Designing a helical binder for HypA

How can a small protein grip a surface that mixes exposed tryptophans and prolines with charged side chains? Nonpolar groups favor being covered, but covering a charge or a backbone polar group costs energy unless a partner replaces the water it loses. That is the problem at this largely loop-built site on the hydrogenase maturation factor HypA from Phycisphaerae.

The target sequence is: MHELAIAQQLVELAGEHARRAGARRVTRLNCRIGALRRLESDLMSSAFEIARAGTACEEAELVVECVPIRARCPICAQVFAVADWNWRCPDCAVEGEPLPGGDELELISIDADNELTPGAAEHES

The starting binder, a 63-residue minibinder that meets the target with two helices, is: SYLQELKDLMKSIADAQDAIFDVVEDNPGLDPEKVDAFTEAYEELNDLIIDVYHLIVEEAARQ

Computed backbone of the complex, before any changes:
């Protein structure tokens, strides 16, 4: 599953960051994922639950910022999101000029802690 | 134009990815080996669509 490979990569990277920070548990992964990665959100959520099991991320939340493909209108200069391969400016109806981006696969930050506090551990089951 | 041909190619790749996704989603009883093969094909097309998009951006910048 395409989503599983990406989820495993993110979990591994987050665990690495947590270890370097001296943390034992990741509580959140904040990611930017470009539309060119073609991920289905329900499948990504399911893949993350599989990938996080038995890792520092086992109880973590995955937060994804979706980054669209973007273009610039040569007439009005607006930057707009390209949806469904529709390159046309929403106002001018001319084809926009493609912009860089949309292939992001980035772990922006993690939230992590060092201990399972008694209260926190009781909530995670 | 070359730019338009690249945009058309990108759409064709995306349509193929959508078709693969639909085959797997519509057939939940597929044996795992077939699911794996479709998944690999999807991933190869994803690498290609990203490469084609980089060519599109490069060509647009030249115009």

Every structure and binding outcome here comes from computation, and none from measurement. Each candidate makes substitutions in the binder and is compared with the baseline, the best design so far.

Does K to V at position 11, with N to K at position 46, improve predicted binding? In the first helix, K11 grazes target W85; in the second, N46 hydrogen-bonds to the backbone of target L36 and rests against R37. No, the prediction is a large regression. V11 packs on W85, but K46 loses the hydrogen bond and hardly reaches R37. Trading a fitted amide for a positive charge beside an arginine is a plausible cause, though either substitution could contribute.

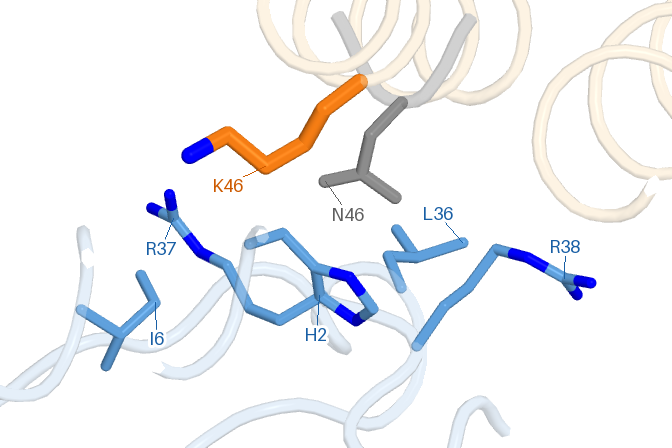
N to K at position 46 near target H2, L36, R37 and R38, with the old side chain gray, the new one orange and target residues blue. The close-ups each come from a single predicted structure, whose polar contacts are dashed; the text follows the consensus of the predictions, so the two can differ.

What happens with K to L at position 11 and Q to A at position 17? K11 only brushes target W85, while Q17 hydrogen-bonds to target R38. Predicted binding gets much weaker. L11 packs on W85, but A17 is too short to keep the bond, and binder F21 and T39 lose their contacts. Added nonpolar contact apparently does not make up for these losses.

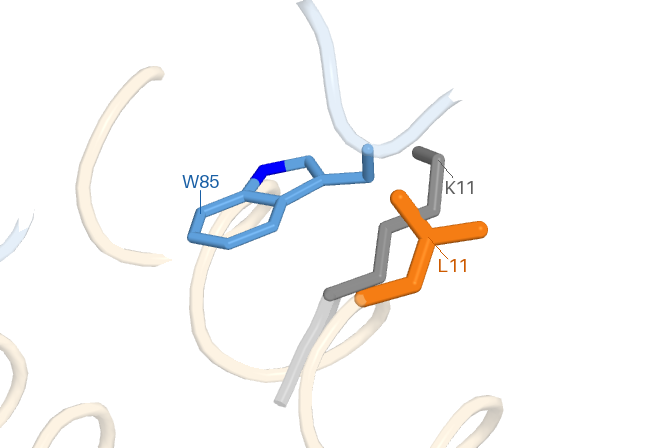
K to L at position 11, beside target W85.

Is binding worse or better with K to R at position 7 and Y to F at position 53? K7 lies against target W87 and P98 and forms a salt bridge with E95. Y53 sits among target L36, I69, W87 and P98, hydrogen-bonding to the L99 backbone. Neither; the prediction is about unchanged. R7 keeps W87 and bonds to the target's G96 backbone, while F53 retains most of the nonpolar contacts. The ring may matter more than its hydroxyl. The baseline stays.

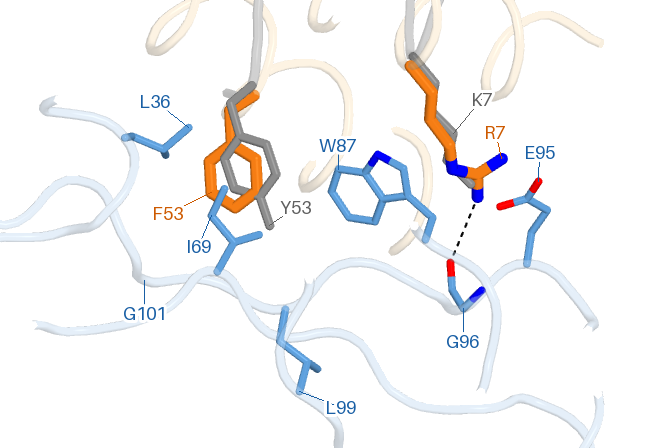
Y to F at position 53 and K to R at position 7, with target L36, I69, W87, E95, G96, L99 and G101.

Do A to T at position 14 and E to D at position 43 bring an improvement? A14 touches target W85 and makes a backbone hydrogen bond to R38; E43 rests on target H2. No, predicted binding is neither better nor worse. T14 adds a hydrogen bond to W85 and D43 still reaches H2, but binder I49 and Y53 each give up some packing. Gains and losses may cancel, and neither substitution is kept.

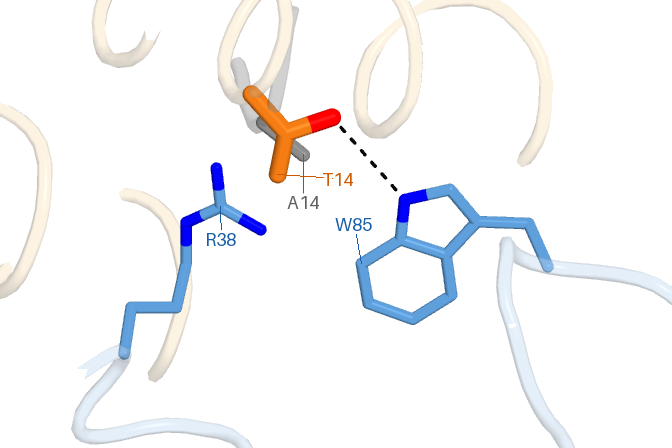
A to T at position 14, with target R38 and W85.

What follows from K to Q at position 11 and Y to H at position 42? K11 is at the fringe of target W85, and Y42 packs on target H2 while hydrogen-bonding to the R38 backbone. Binding is predicted to weaken. Q11 settles against W85, but H42 makes no lasting contact. The smaller, more polar ring probably cannot fill the tyrosine's place.

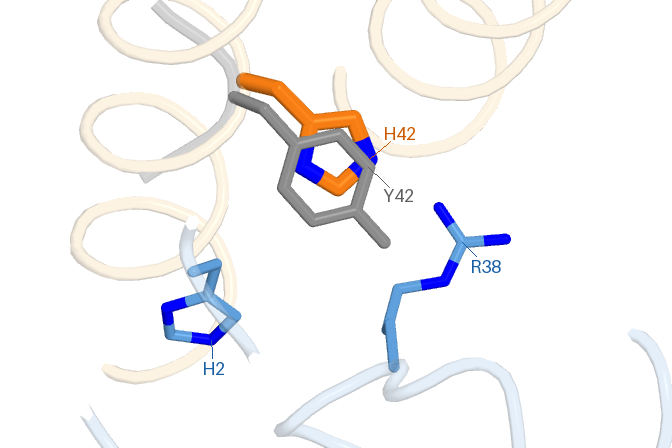
Y to H at position 42, with target H2 and R38.

Are we worse or better off with T to E at position 39 and I to M at position 49? In the second helix, T39 touches target M1 and I49 touches target W85. Neither, according to the prediction. E39 adds a hydrogen bond to the M1 backbone and M49 extends to target L36 and R38, while binder I50 leaves target D103. Long, flexible side chains may spend in lost freedom what they earn in contact. The baseline stands.

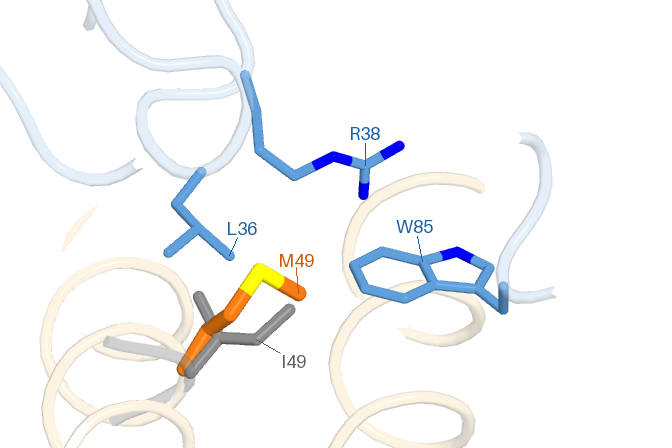
I to M at position 49, with target L36, R38 and W85.

Does A to D at position 14, together with Y to H at position 42, improve binding? A14 lies by target W85 and R38, and Y42 by target H2 and R38. No, predicted binding falls sharply. D14 forms a salt bridge with R38 and a hydrogen bond to W85, while H42 again disengages. The drop exceeds that of the previous histidine candidate, hinting that a charge pressed against tryptophan is costly even with a partner.

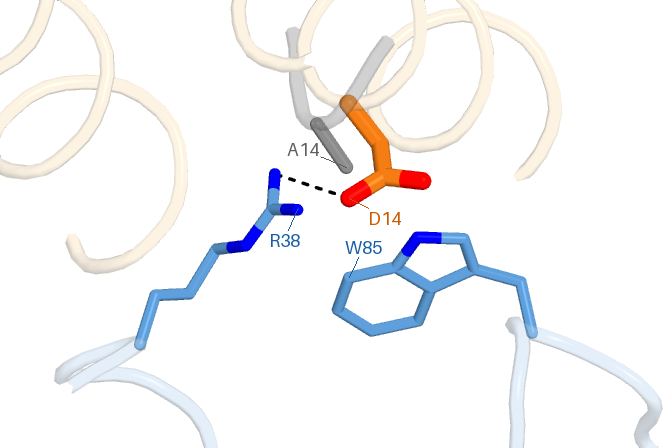
A to D at position 14, with target R38 and W85.

What happens if we take K to R at position 7 and Y to M at position 42? K7 pairs with target E95 beside W87 and P98, and Y42 covers target H2. The model gives weaker binding. R7 preserves the salt bridge, but M42 finds no stable contact. Since arginine was tolerated earlier, the missing tyrosine is the likelier cause.

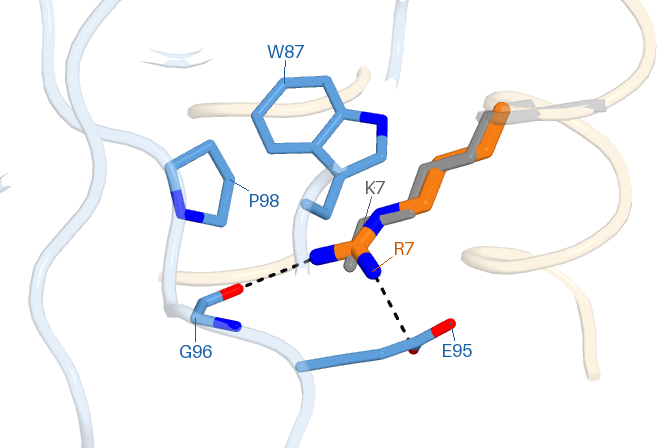
K to R at position 7, with target W87, E95, G96 and P98.

Is binding worse or better with K to I at position 7 and Y to V at position 53? Both original residues touch target W87 and P98, with K7 also reaching E95 and Y53 reaching L36, I69 and L99. The prediction is far worse. The binder can no longer be placed reliably, so no new contacts can be read. Removing both a charge and a large ring may leave this patch without an anchor.

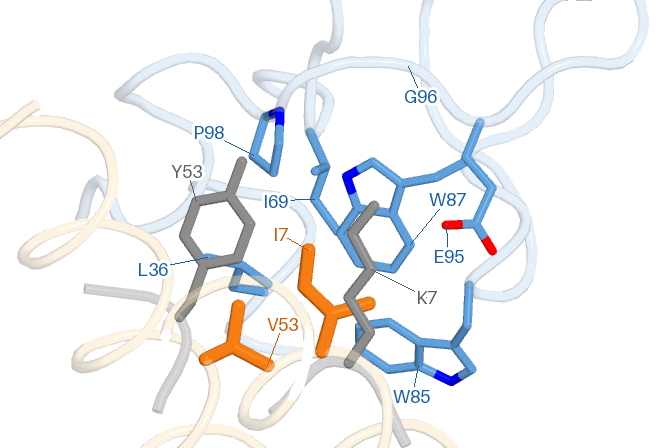
Y to V at position 53 and K to I at position 7, with target L36, I69, W85, W87, E95, G96 and P98.

Is there an improvement from Q to M at position 17 and Y to H at position 42? Q17 hydrogen-bonds to target R38, and Y42 engages that residue's backbone as well as target H2. No, a regression is predicted. M17 packs on R38 without the hydrogen bond, and H42 is again detached. Every replacement of Y42 so far accompanies a loss, so methionine's own effect is unclear.

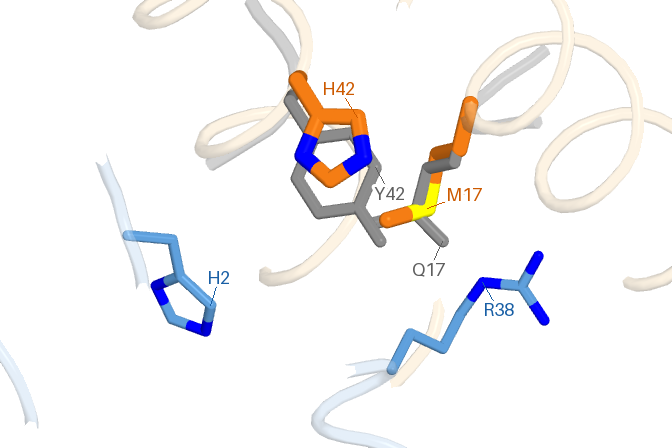
Y to H at position 42 and Q to M at position 17, with target H2 and R38.

What becomes of binding with N to Y at position 46 and V to W at position 57? N46 bonds to the target's L36 backbone beside R37, and V57 sits on target L99 and P100. It is predicted to become much weaker. Y46 touches target H2, L36 and R37 and bonds to R37, but the backbone bond is gone; W57 keeps only P100. Binder I49 and I50 also lose contacts, suggesting that the bulky rings disturb how the second helix sits.

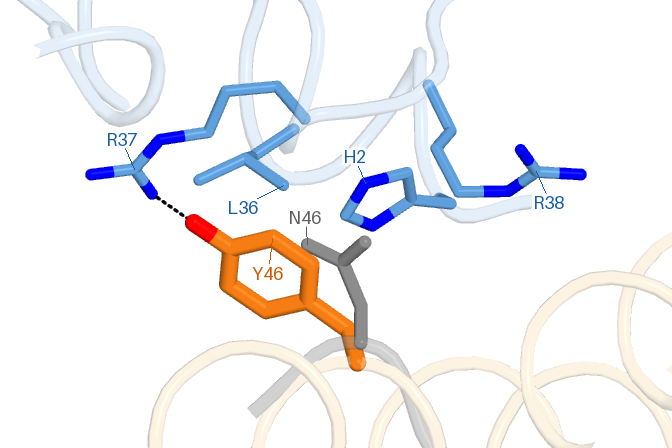
N to Y at position 46, with target H2, L36, R37 and R38.

Do we fare worse or better with K to A at position 11 and D to L at position 18? K11 skims target W85, and D18 forms a salt bridge with target R38. Worse, in the model. A11 remains marginal, and L18 holds no steady contact. The lost charge pair is the likely explanation, although every candidate that replaces K11 has also declined, so its role remains open.

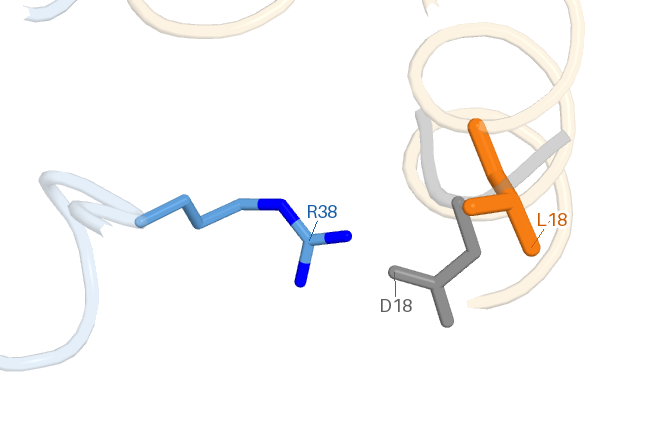
D to L at position 18, with target R38.

Does Q to H at position 4, with A to Q at position 60, improve matters? Near the binder's two ends, Q4 scarcely meets target E95 and A60 touches target P98. No, predicted binding is much the same. H4 makes no steady contact, while Q60 reaches target E97 as well as P98. These edge positions seem to contribute little, and the starting design remains the baseline.

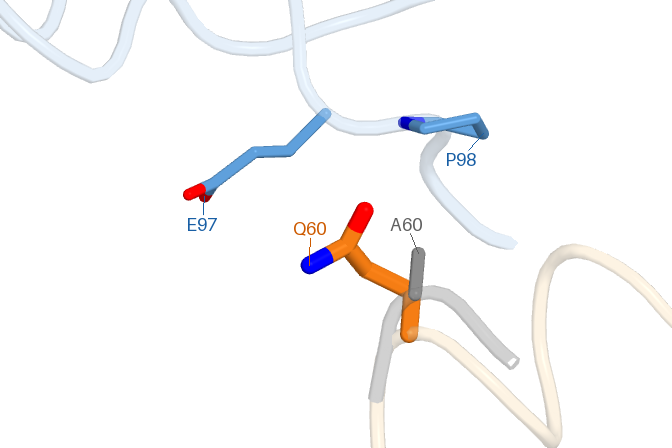
A to Q at position 60, with target E97 and P98.

What happens with F to R at position 21 and T to D at position 39? F21 packs on target L43, and T39 on target M1. Predicted binding improves. R21 forms salt bridges with target E3 and E40, and D39 hydrogen-bonds to the M1 backbone. Binder E43 gains a hydrogen bond to target H2, though binder E25 comes close to the like-charged E40. Matching this acidic patch probably helps, since glutamate at 39 made the same backbone bond without a net gain, but neither substitution is tested alone. Both enter the baseline.

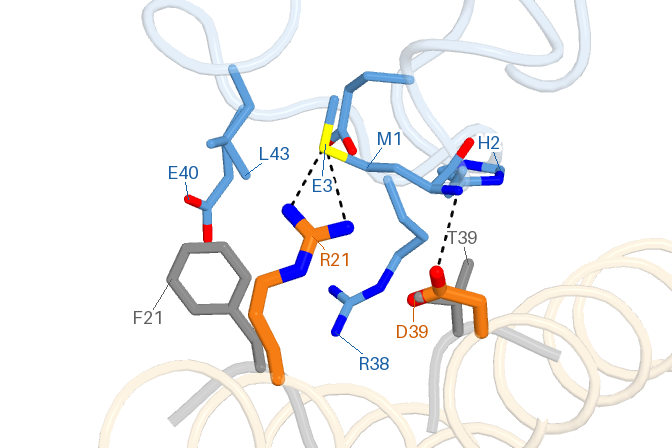
F to R at position 21 and T to D at position 39, with target M1, H2, E3, R38, E40 and L43.

Is binding worse or better with D to F at position 18 and N to L at position 46? D18 pairs with target R38, while N46 touches target H2 and R37 and bonds to the L36 backbone. Much worse, by prediction. F18 and L46 both pack on R38, but the salt bridge and the hydrogen bond disappear. Leucine is close to asparagine in size, so the result suggests that this region needs polar partners as well as shape.

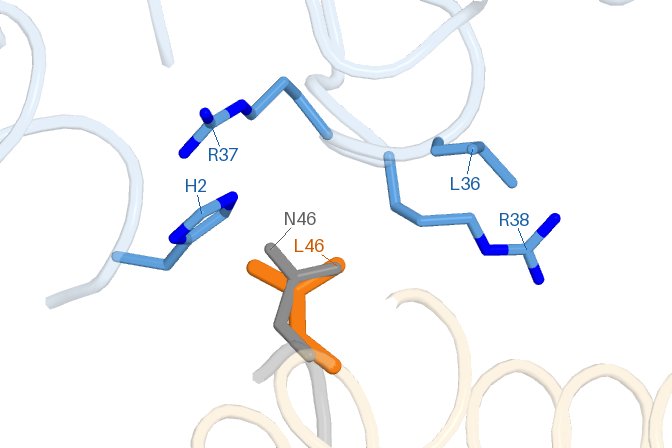
N to L at position 46, with target H2, L36, R37 and R38.

Do A to V at position 14 and D to S at position 15 improve on the baseline? A14 touches target W85 and has its backbone bond to R38; D15 has no steady contact. Yes, an improvement is predicted. V14 packs on W85, S15 stays free, and binder E25 is no longer close to target E40. The hydrogen bonds from binder positions 14 and 42 to R38 vanish, so they appear dispensable. Valine may cover tryptophan better than alanine without the polarity of threonine or aspartate, though removing the charge at 15 could also help. Both are carried forward.

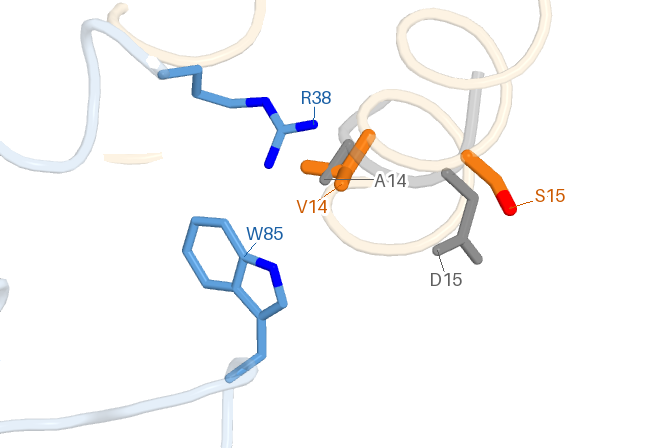
A to V at position 14 and D to S at position 15, with target R38 and W85.

What do K to Q at position 7 and E to A at position 43 do to binding? K7 packs on target W87 and pairs with E95, and E43 hydrogen-bonds to target H2. They weaken it in the prediction. Q7 only grazes E95, and A43 only grazes H2. Both lose their polar partners, so either may be responsible, and the baseline holds.

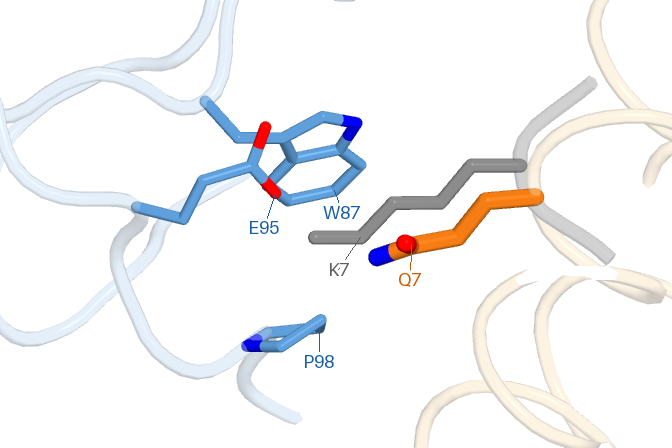
K to Q at position 7, with target W87, E95 and P98.

The best design overall therefore carries A to V at position 14, D to S at position 15, F to R at position 21 and T to D at position 39. It is predicted to bind far better than the start, with a confidently modelled interface.

Its sequence is: SYLQELKDLMKSIVSAQDAIRDVVEDNPGLDPEKVDAFDEAYEELNDLIIDVYHLIVEEAARQ

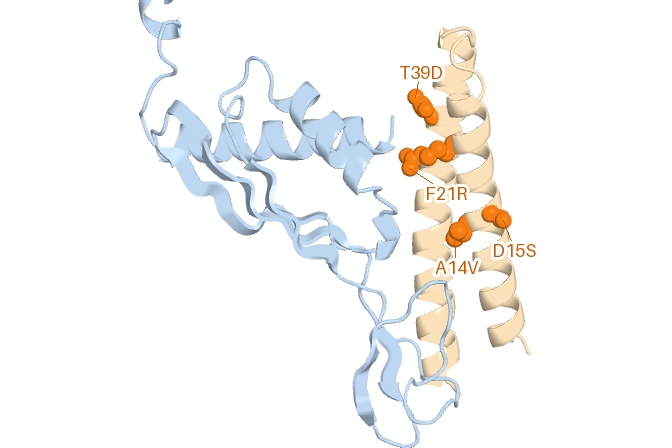
The final complex, with the target pale blue, the binder pale orange and the side chains that differ from the start as orange spheres.

What, then, does this target want? On the binder's first helix, the predictions favor a positive side chain at 7 beside target W87 and E95, and nonpolar M10 and V14 against target W85. They favor polar Q17 and acidic D18 facing target R38, and arginine at 21 between target E3 and E40.

On the second helix, they favor D39 at the target's M1 backbone, Y42 and an acidic residue at 43 against target H2, and the compact amide of N46 at the target's L36 backbone. An aromatic ring at 53 suits the patch formed by target L36, I69 and W87, with binder I56, V57 and A60 covering the target's loop from P98 to P100.

Because substitutions come in pairs, these individual preferences are inferences. The predictions argue against replacing Y42 or N46, putting a charge at 14, shrinking the ring at 53 to a small side chain, or exchanging the polar partners of target R38 and E95 for nonpolar bulk.